The target is a DUF2147 domain-containing protein from Alphaproteobacteria.

Target sequence: MTVRGFGAALLLAGACTFSAVQPAAADTSSPGGKWRIYHPQSGQPHMIIEIEEKGGALEGHIVELADGPKDAVCWSCSGENHNKPLAGMKIIWDARQDGQGWSGALLRPATGMVSPAYFELVPGGAALQMTTGRGPLRVTQKWERIE

Starting minibinder sequence: DFSPDNTVEFDGVEMKTAEELLEFLKDPENRKEFIKEIKELYKSEFFDASEEKNPKQNLNEKLLDKFIKKLEEEPESLDKESLKRFLYLFFFGI

Modelled complex:
Amino acid sequence: MTVRGFGAALLLAGACTFSAVQPAAADTSSPGGKWRIYHPQSGQPHMIIEIEEKGGALEGHIVELADGPKDAVCWSCSGENHNKPLAGMKIIWDARQDGQGWSGALLRPATGMVSPAYFELVPGGAALQMTTGRGPLRVTQKWERIE
Amino acid sequence: DFSPDNTVEFDGVEMKTAEELLEFLKDPENRKEFIKEIKELYKSEFFDASEEKNPKQNLNEKLLDKFIKKLEEEPESLDKESLKRFLYLFFFGI
């Protein structure tokens, strides 16, 4: 009986379909999310940033410092960011698709300088590689996804 | 020496410690090329984000100039802590 065989397969397929629909909390194919940066000298947690897509580009801001006062400010910054809280400060902008990654601007609160930065997901999406450099010079750090 | 997640790579040579980078820079040709790329990077690609200059920005330029001058003129005097401080200030620090 074709209806009996078809009905049993449909019921099993239906159950599998419902089980497969649950979306993941984070899109690991995107740099969007929250990332932990470790201090380059101590290796301890330094800060958390959040990256989001806005208008076809990535933007990022500091969520919090792990190794400093909650009210820490950017002493080194110029202009609007001078002496403003690091928490909430935008430090990544105009990061647009560039090959397998994203190229944009990075504000470095330690010096107040803006540099180019290249962002590329490590396969699996659990780490984000941030690279600054020119020609043969590449200086790289990895950030750890936490959301 | 560097945090485990931090590296310097030059012309395909990956270095994960300040000691490795110091050893790399002992070669005069490596040092010359490294200095060239850092100078061009800071000349052409690092910017103050504001039209109004902060006194700290002038200090950054002086620190960079001092580091480059030491590499050019007194490479044997460069130690691991000086190199790590430079990398933190201008590359690894956020």
């Amino acid at each position: 009986m074709t209806v009996r065989g078809f009905g049993a397969a449909l019921l099993l397929a239906g159950a599998c379909t419902f089980s497969a629909v649950q979306p993941a909390a984070a899109d690991t194919s995107s740099p969007g999310g929250k990332w932990r940066i470790y201090h380059p000298q101590s290796g301890q947690p330094h800060m958390i940033i959040e990256i989001e897509e806005k208008g076809g580009a990535l933007e990022g801001h500091i969520v919090e410092l792990a190794d400093g006062p909650k009210d820490a400010v950017c002493w080194s910054c110029s202009g609007e960011n001078h002496n403003k809280p690091l928490a909430g400060m935008k430090i990544i902008w105009d990061a647009r698709q560039d090959g397998q990654g994203w190229s944009g601007a990075l504000l470095r609160p330690a010096t107040g300088m803006v540099s180019p930065a290249y962002f590329e997901l490590v396969p699996g999406g659990a780490a984000l590689q941030m690279t600054t450099g020119r020609g043969p010079l590449r200086v790289t750090q990895k950030w750890e996804r936490i959301e | 020496d560097f945090s485990p997640d931090n590296t310097v790579e030059f012309d395909g040579v990956e270095m994960k410690t300040a000691e490795e980078l110091l050893e790399f820079l002992k070669d005069p040709e490596n040092r010359k090329e490294f200095i060239k790329e850092i100078k061009e990077l800071y000349k052409s690609e690092f910017f103050d984000a504001s039209e109004e200059k902060n006194p700290k920005q002038n200090l950054n330029e002086k620190l960079l100039d001092k580091f480059i001058k030491k590499l050019e003129e007194e490479p044997e005097s460069l130690d691991k802590e000086s190199l790590k401080r430079f990398l933190y200030l201008f590359f690894f620090g956020i």

All structures and outcomes described here were predicted computationally, and none was measured in an experiment.

## Mutant 1: F34L and N60H

The takeaway for F34L with N60H was that predicted binding deteriorated sharply from the starting design, which remained the reference, the best design so far. In binder helix 2, Phe34 had rested against target Leu137, which the smaller leucine hardly reached. Binder His60 kept the asparagine's packing and hydrogen bond with target Thr111. Binder Glu37 also lost its salt bridge to target Arg134, so the damage may have centred on helix 2.

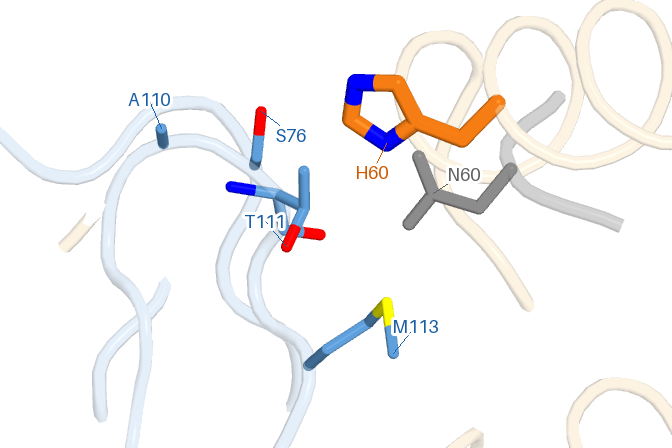
N60H near target Thr111 and Met113, with the old side chain gray, the new one orange and target residues blue. The close-ups each come from a single predicted structure, whose polar contacts are dashed; the text goes by what most predictions agree on, which may be fewer bonds.

## Mutant 2: E40K and E45I

The E40K/E45I mutant was about level with the reference in predicted binding and was not kept. Binder Lys40 gave up the glutamate's contact with target Arg134, plausibly through charge repulsion, while loop position 45 switched from target Pro116 to Met113. The binder's Glu37 salt bridge disappeared here too, so losing it was not necessarily costly.

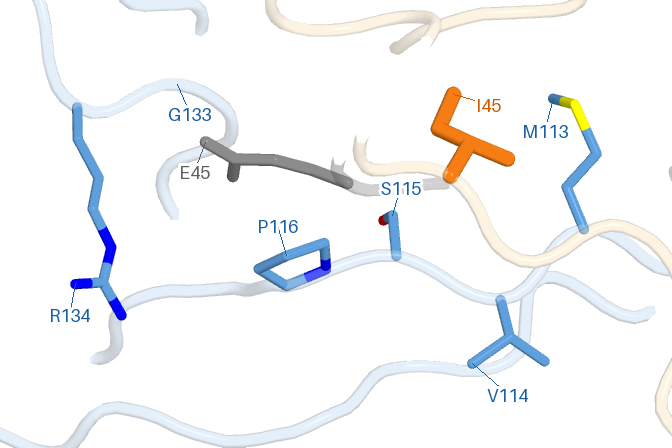
E45I with target Met113, Ser115 and Pro116.

## Mutant 3: N6W and F90E

One would have expected the N6W/F90E mutant to bind more weakly than the reference, so it was dropped. Binder Trp6 lay against target Pro40, Val139 and Gln141, where asparagine had made only glancing contact. Binder position 90 scarcely met the target before or after. Putting a charge in place of its ring may have disturbed helix 4, though neither mutation was tried alone.

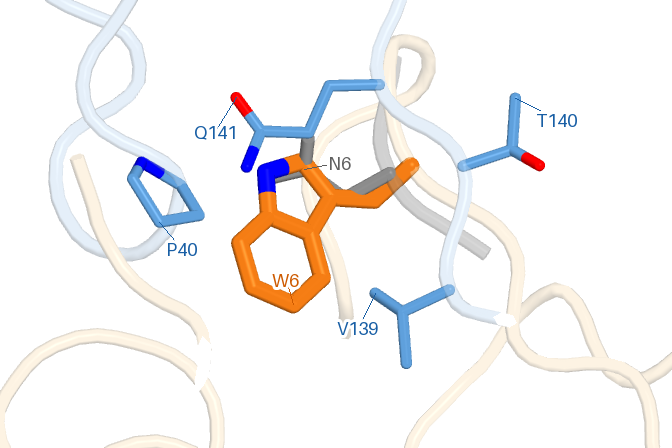
N6W beside target Pro40, Val139 and Gln141.

## Mutant 4: F2D and E40N

The binder bearing F2D and E40N was predicted to engage the target far less tightly than the reference and was discarded. Binder Asp2 lost the phenylalanine's faint contact with target Pro40, and binder Asn40 only grazed target Arg134. The backbone hydrogen bond from binder Ser3 to target Pro40 also went, as did binder Val8's packing against target Val139, suggesting a loosened N-terminal segment.

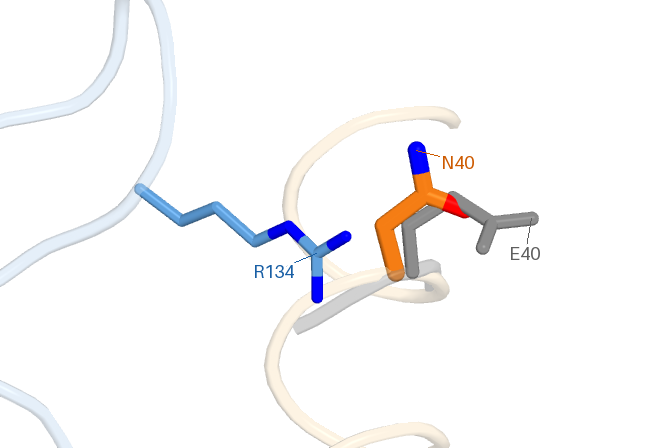
E40N near target Arg134, with the old binder laid onto the new pose.

## Mutant 5: E37R and F92G

With E37R and F92G in place, the modelled binder appeared to underperform the reference badly and was set aside. It could not be placed reliably on the target. Binder Glu37 had paired with target Arg134, while binder Phe92 had packed against target Pro40 and Val139. Reversing the charge, removing the ring, or both could have been responsible.

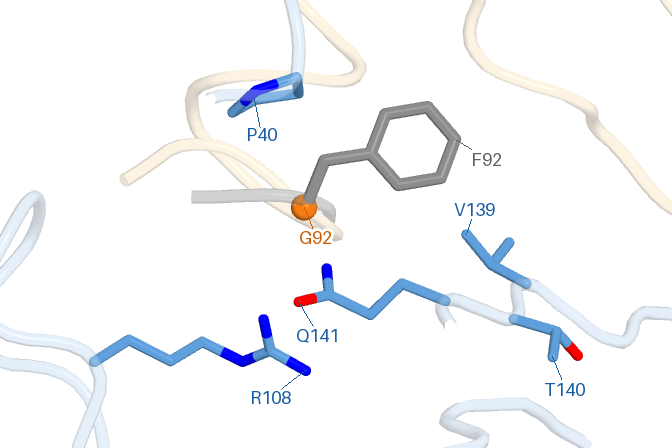
F92G near target Pro40, Val139 and Gln141, with the mutant laid onto the earlier design's pose.

## Mutant 6: D5N and V8I

D5N and V8I left predicted binding about equally good, and the reference stood. Binder Asn5 retained the packing and backbone hydrogen bond with target Lys142, while Ile8, on the binder's strand, met target Val139 as valine had. Both mutations were conservative, and a bond between backbones needs no particular side-chain charge.

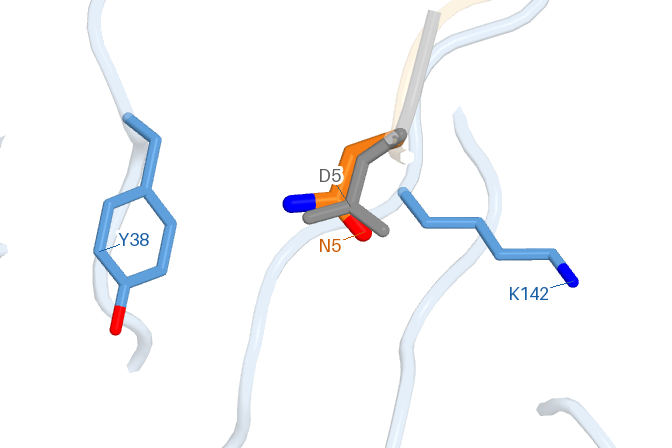
D5N with target Tyr38 and Lys142.

## Mutant 7: F10N and D48N

For F10N with D48N, the upshot was a steep fall in predicted binding, and neither was kept. No trustworthy binding arrangement emerged. Binder Phe10 had covered target Pro136 and Leu137, a nonpolar patch poorly suited to asparagine, and binder Asp48 had hydrogen-bonded to target Ser78. Losing the ring seemed the likelier cause, since an amide at 48 can still form hydrogen bonds.

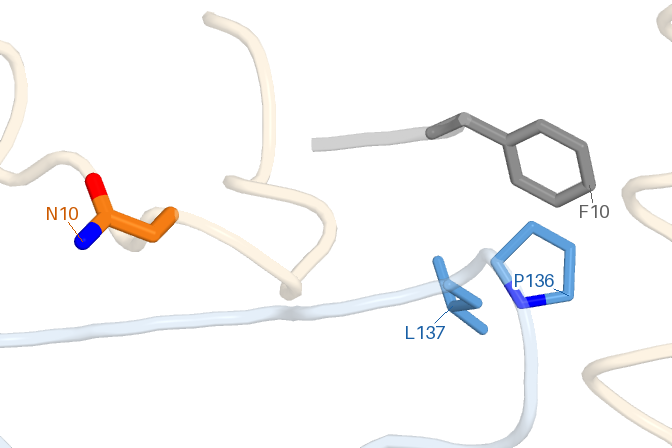
F10N near target Pro136 and Leu137, with the mutant laid onto the earlier design's pose.

## Mutant 8: E45V and N60V

The E45V/N60V mutant was a stronger predicted binder than the reference and took its place. In binder helix 3, Val60 traded the asparagine's hydrogen bond to target Thr111 for packing across Thr111 and Met113. Binder Val45 lost touch with target Pro116, but its neighbour Phe46 gained a backbone hydrogen bond to target Val114, and binder Phe47 settled against target Met113. This closer fit may have outweighed the backbone bonds lost at binder Ser3 and Asp5, although the credit could not be assigned to either valine.

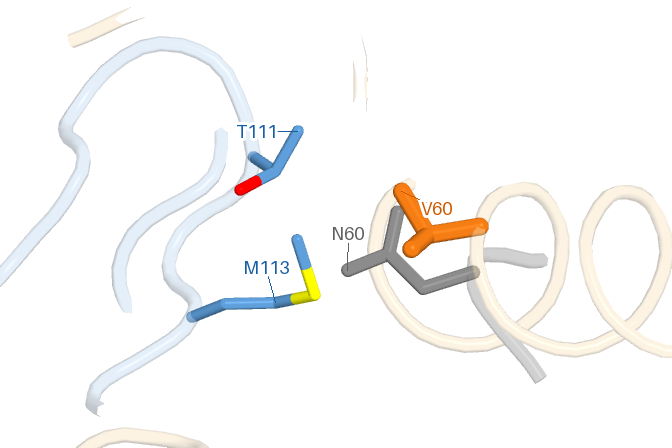
N60V beside target Thr111 and Met113.

## Mutant 9: F10A and F92M

The F10A/F92M mutant was expected to bind much more weakly than the new reference and was rejected. Binder Ala10 no longer held target Pro136 and Leu137, whereas binder Met92 preserved the contacts with target Pro40, Val139 and Gln141. The binder shifted, and its Thr7 lost a backbone hydrogen bond to target Thr140. This suggested that the ring at position 10 helped anchor the binder's strand.

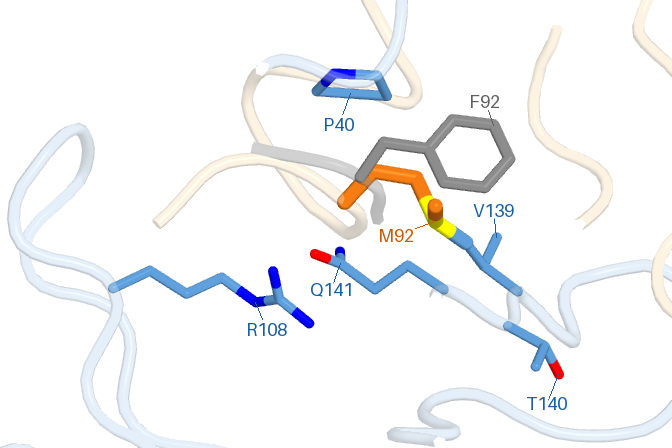
F92M among target Pro40, Val139 and Gln141.

## Mutant 10: E40I and Y42F

The binder carrying E40I and Y42F was computed to engage the target about as tightly as the reference, which was retained. Binder Ile40 still leaned on target Arg134, so an acid seemed unnecessary there. Binder Phe42 made fuller contact with target Met113 than tyrosine had, but the lost backbone bond between binder Phe46 and target Val114 may have offset that.

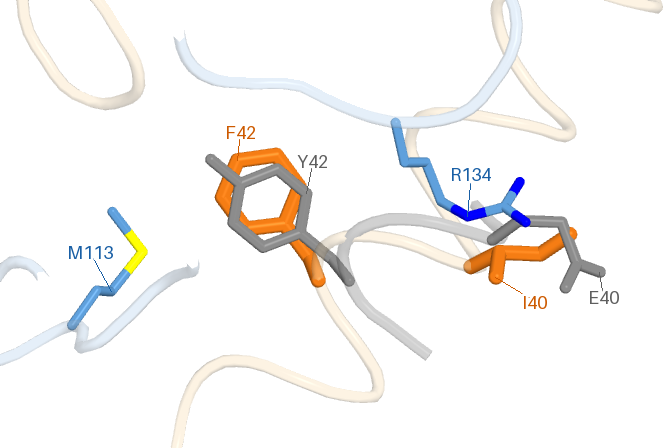
E40I and Y42F with target Met113 and Arg134.

## Mutant 11: D48P and Y88F

With D48P and Y88F in place, the binder appeared to match the reference in predicted affinity, and neither was adopted. Where binder Asp48 had packed against target Ser78, proline made a hydrogen bond through its backbone and also touched target Val114. Binder Phe88, lacking the hydroxyl, kept target Pro40 but lost His39. Neither original side chain seemed indispensable.

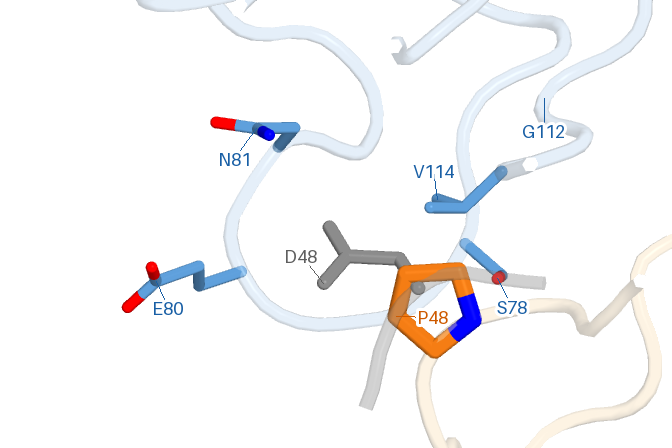
D48P near target Ser78 and Val114.

## Mutant 12: S3D and I94Q

S3D and I94Q left the design a weaker predicted binder and were dropped. Binder position 3 exchanged a hydrogen bond to target Pro40 for packing. The binder's terminal Ile94 had nestled against target Ile37, Met47 and Trp143. Glutamine lost target Trp143 and a hydrogen bond to His46, bonding instead to target Ala110 and Gln141. A polar amide probably suited this hydrophobic site less well, though S3D may have contributed.

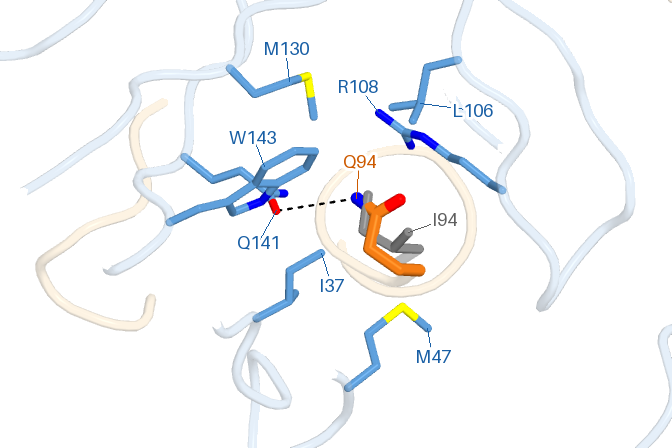
I94Q among target Ile37, Met47, Gln141 and Trp143.

## Mutant 13: D5W and E37R

The verdict on D5W with E37R was that computed binding deteriorated greatly, so the reference stayed. Binder Trp5 spread beyond target Lys142 to Tyr38 and Glu144. Binder Arg37 still lay against target Pro136 and Leu137 but could not form the salt bridge with Arg134. Since mutant 2 had tolerated losing that bridge, a positive charge at this particular spot may have been the greater problem, as it may have been in mutant 5.

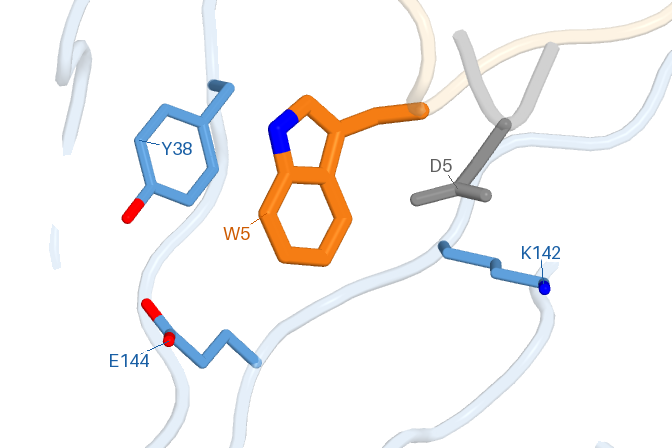
D5W with target Tyr38, Lys142 and Glu144.

## Mutant 14: I38A and E52N

The I38A/E52N mutant was a weaker binder than the reference in the prediction and went no further. Trimming binder Ile38 to alanine nearly removed its contact with target Leu137, while binder position 52 had no stable partner either way. Salt bridges from binder Glu9 to target Arg138 and binder Glu37 to target Arg134 also vanished. Poorer packing around target Leu137 was the simplest reading.

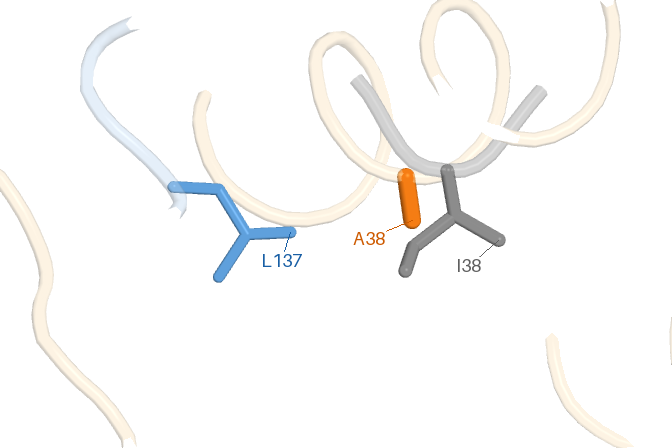
I38A beside target Leu137.

## Mutant 15: S3W and G93Q

One would have expected the S3W/G93Q mutant to bind about as tightly as the reference, which remained unchanged. Binder Trp3 lost the serine's hydrogen bond to target Pro40 and merely brushed that residue. Binder Gln93 kept its backbone bond to target Arg108 and added packing against Pro40 and Ala110. Extra bulk near the binder's termini brought no evident net benefit.

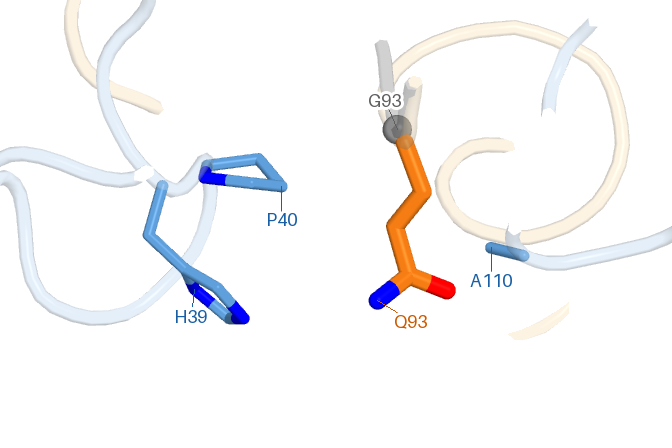
G93Q near target His39, Pro40 and Ala110.

## Mutant 16: T7V and L89V

The binder bearing T7V and L89V was predicted to engage the target more tightly than the reference, and both mutations were carried forward. Binder Val7 kept the backbone hydrogen bond to target Thr140, while binder Val89 only skimmed target Thr111, where leucine had packed. Elsewhere, binder Pro4 met target Tyr38 and binder Asn6 hydrogen-bonded to target Gln141. Valine's preference for strands may have helped at position 7, but the contacts did not clearly explain the gain.

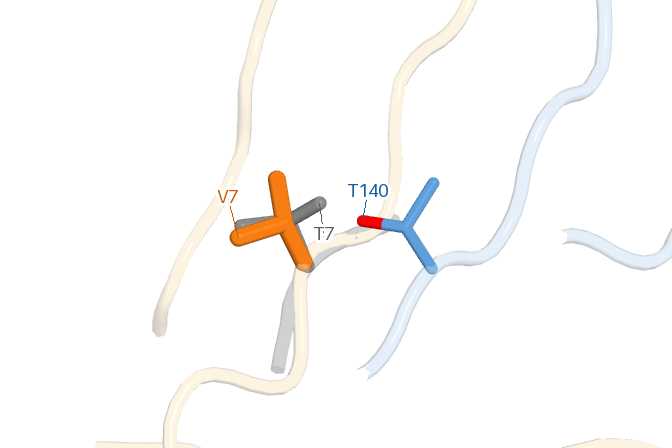
T7V opposite target Thr140.

## Mutant 17: F10H and F47Y

With F10H and F47Y in place, the modelled binder fell far short of the updated reference and was discarded. Its position on the target was too uncertain to read contacts from. Binder Phe10 had lain on target Pro136 and Leu137, and binder Phe47 on target Gly112 and Met113. Both replacements were aromatic but more polar, suggesting that a ring alone was insufficient at one or both sites.

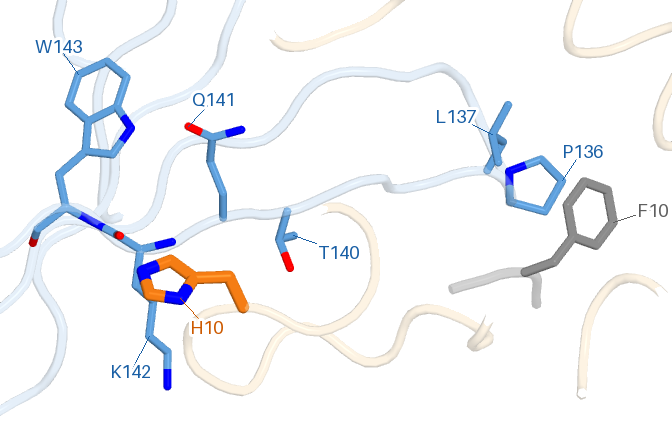
F10H with target Pro136 and Leu137, with the mutant laid onto the earlier design's pose.

## Mutant 18: F10I and N54T

F10I and N54T left the binder with weaker predicted affinity and were not kept. Binder Ile10 held target Leu137 but lost Pro136, while binder Thr54 preserved the hydrogen bond to target Ser76 and the contact with Ser78. The setback was milder than in the other position 10 mutants, perhaps because isoleucine retained some hydrophobic cover, though each had a different accompanying mutation.

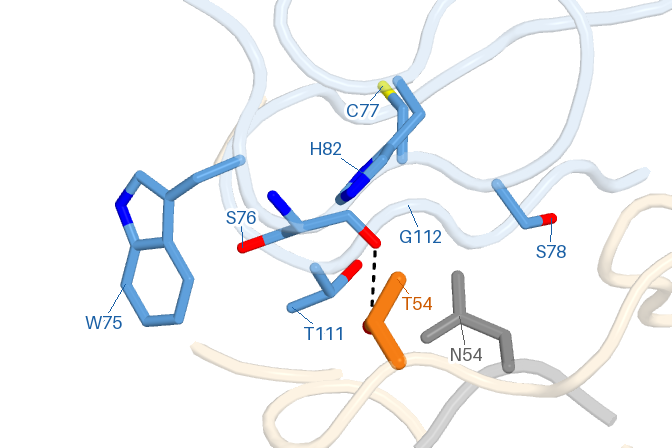
N54T beside target Ser76, Cys77 and Ser78.

## The resulting design

The best design overall was mutant 16, which carried T7V, E45V, N60V and L89V. It was predicted to bind better than the start, with a confidently modelled interface.

Final sequence: DFSPDNVVEFDGVEMKTAEELLEFLKDPENRKEFIKEIKELYKSVFFDASEEKNPKQNLVEKLLDKFIKKLEEEPESLDKESLKRFLYVFFFGI

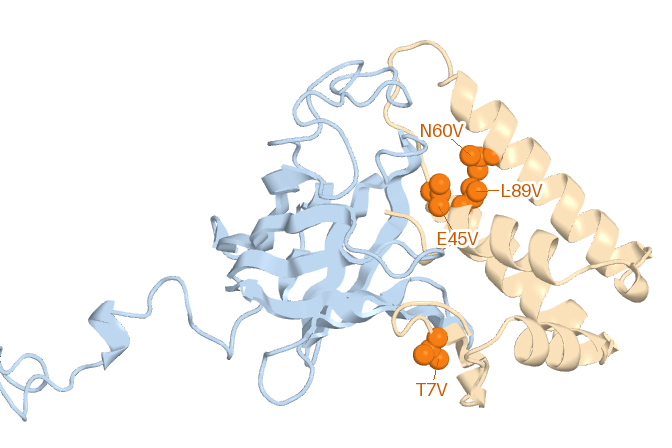
The whole final complex, with the target pale blue, the binder pale orange and side chains that differ from the start as orange spheres.

## What the target wants from a binder

The predictions favored a binder strand, around positions 7 to 11, pairing its backbone with target Thr140, Arg138 and Pro136. Beside it, they favored large hydrophobic side chains over target Pro136 and Leu137, supplied by binder Phe10, Phe34 and Ile38. Every mutant that made one of these smaller or more polar fared worse, although mutations always came in pairs, so individual roles remained inferences.

Around target Thr111 to Val114, the preferred designs offered nonpolar residues, with binder Val45 and Val60 alongside Phe46 and Phe47. Valines at binder positions 7 and 89 were also favored as a pair. At its C terminus, the best binder kept Phe92 against target Pro40 and Val139, and Ile94 against target Ile37, Met47 and Trp143.

The predictions favored glutamate at binder position 37, facing target Arg134, and argued against arginine there. They also cautioned against stripping the side chain from binder position 92 or putting polar residues at 90 and 94. Tryptophans near the binder's N terminus never accompanied a predicted gain, even when they added contacts.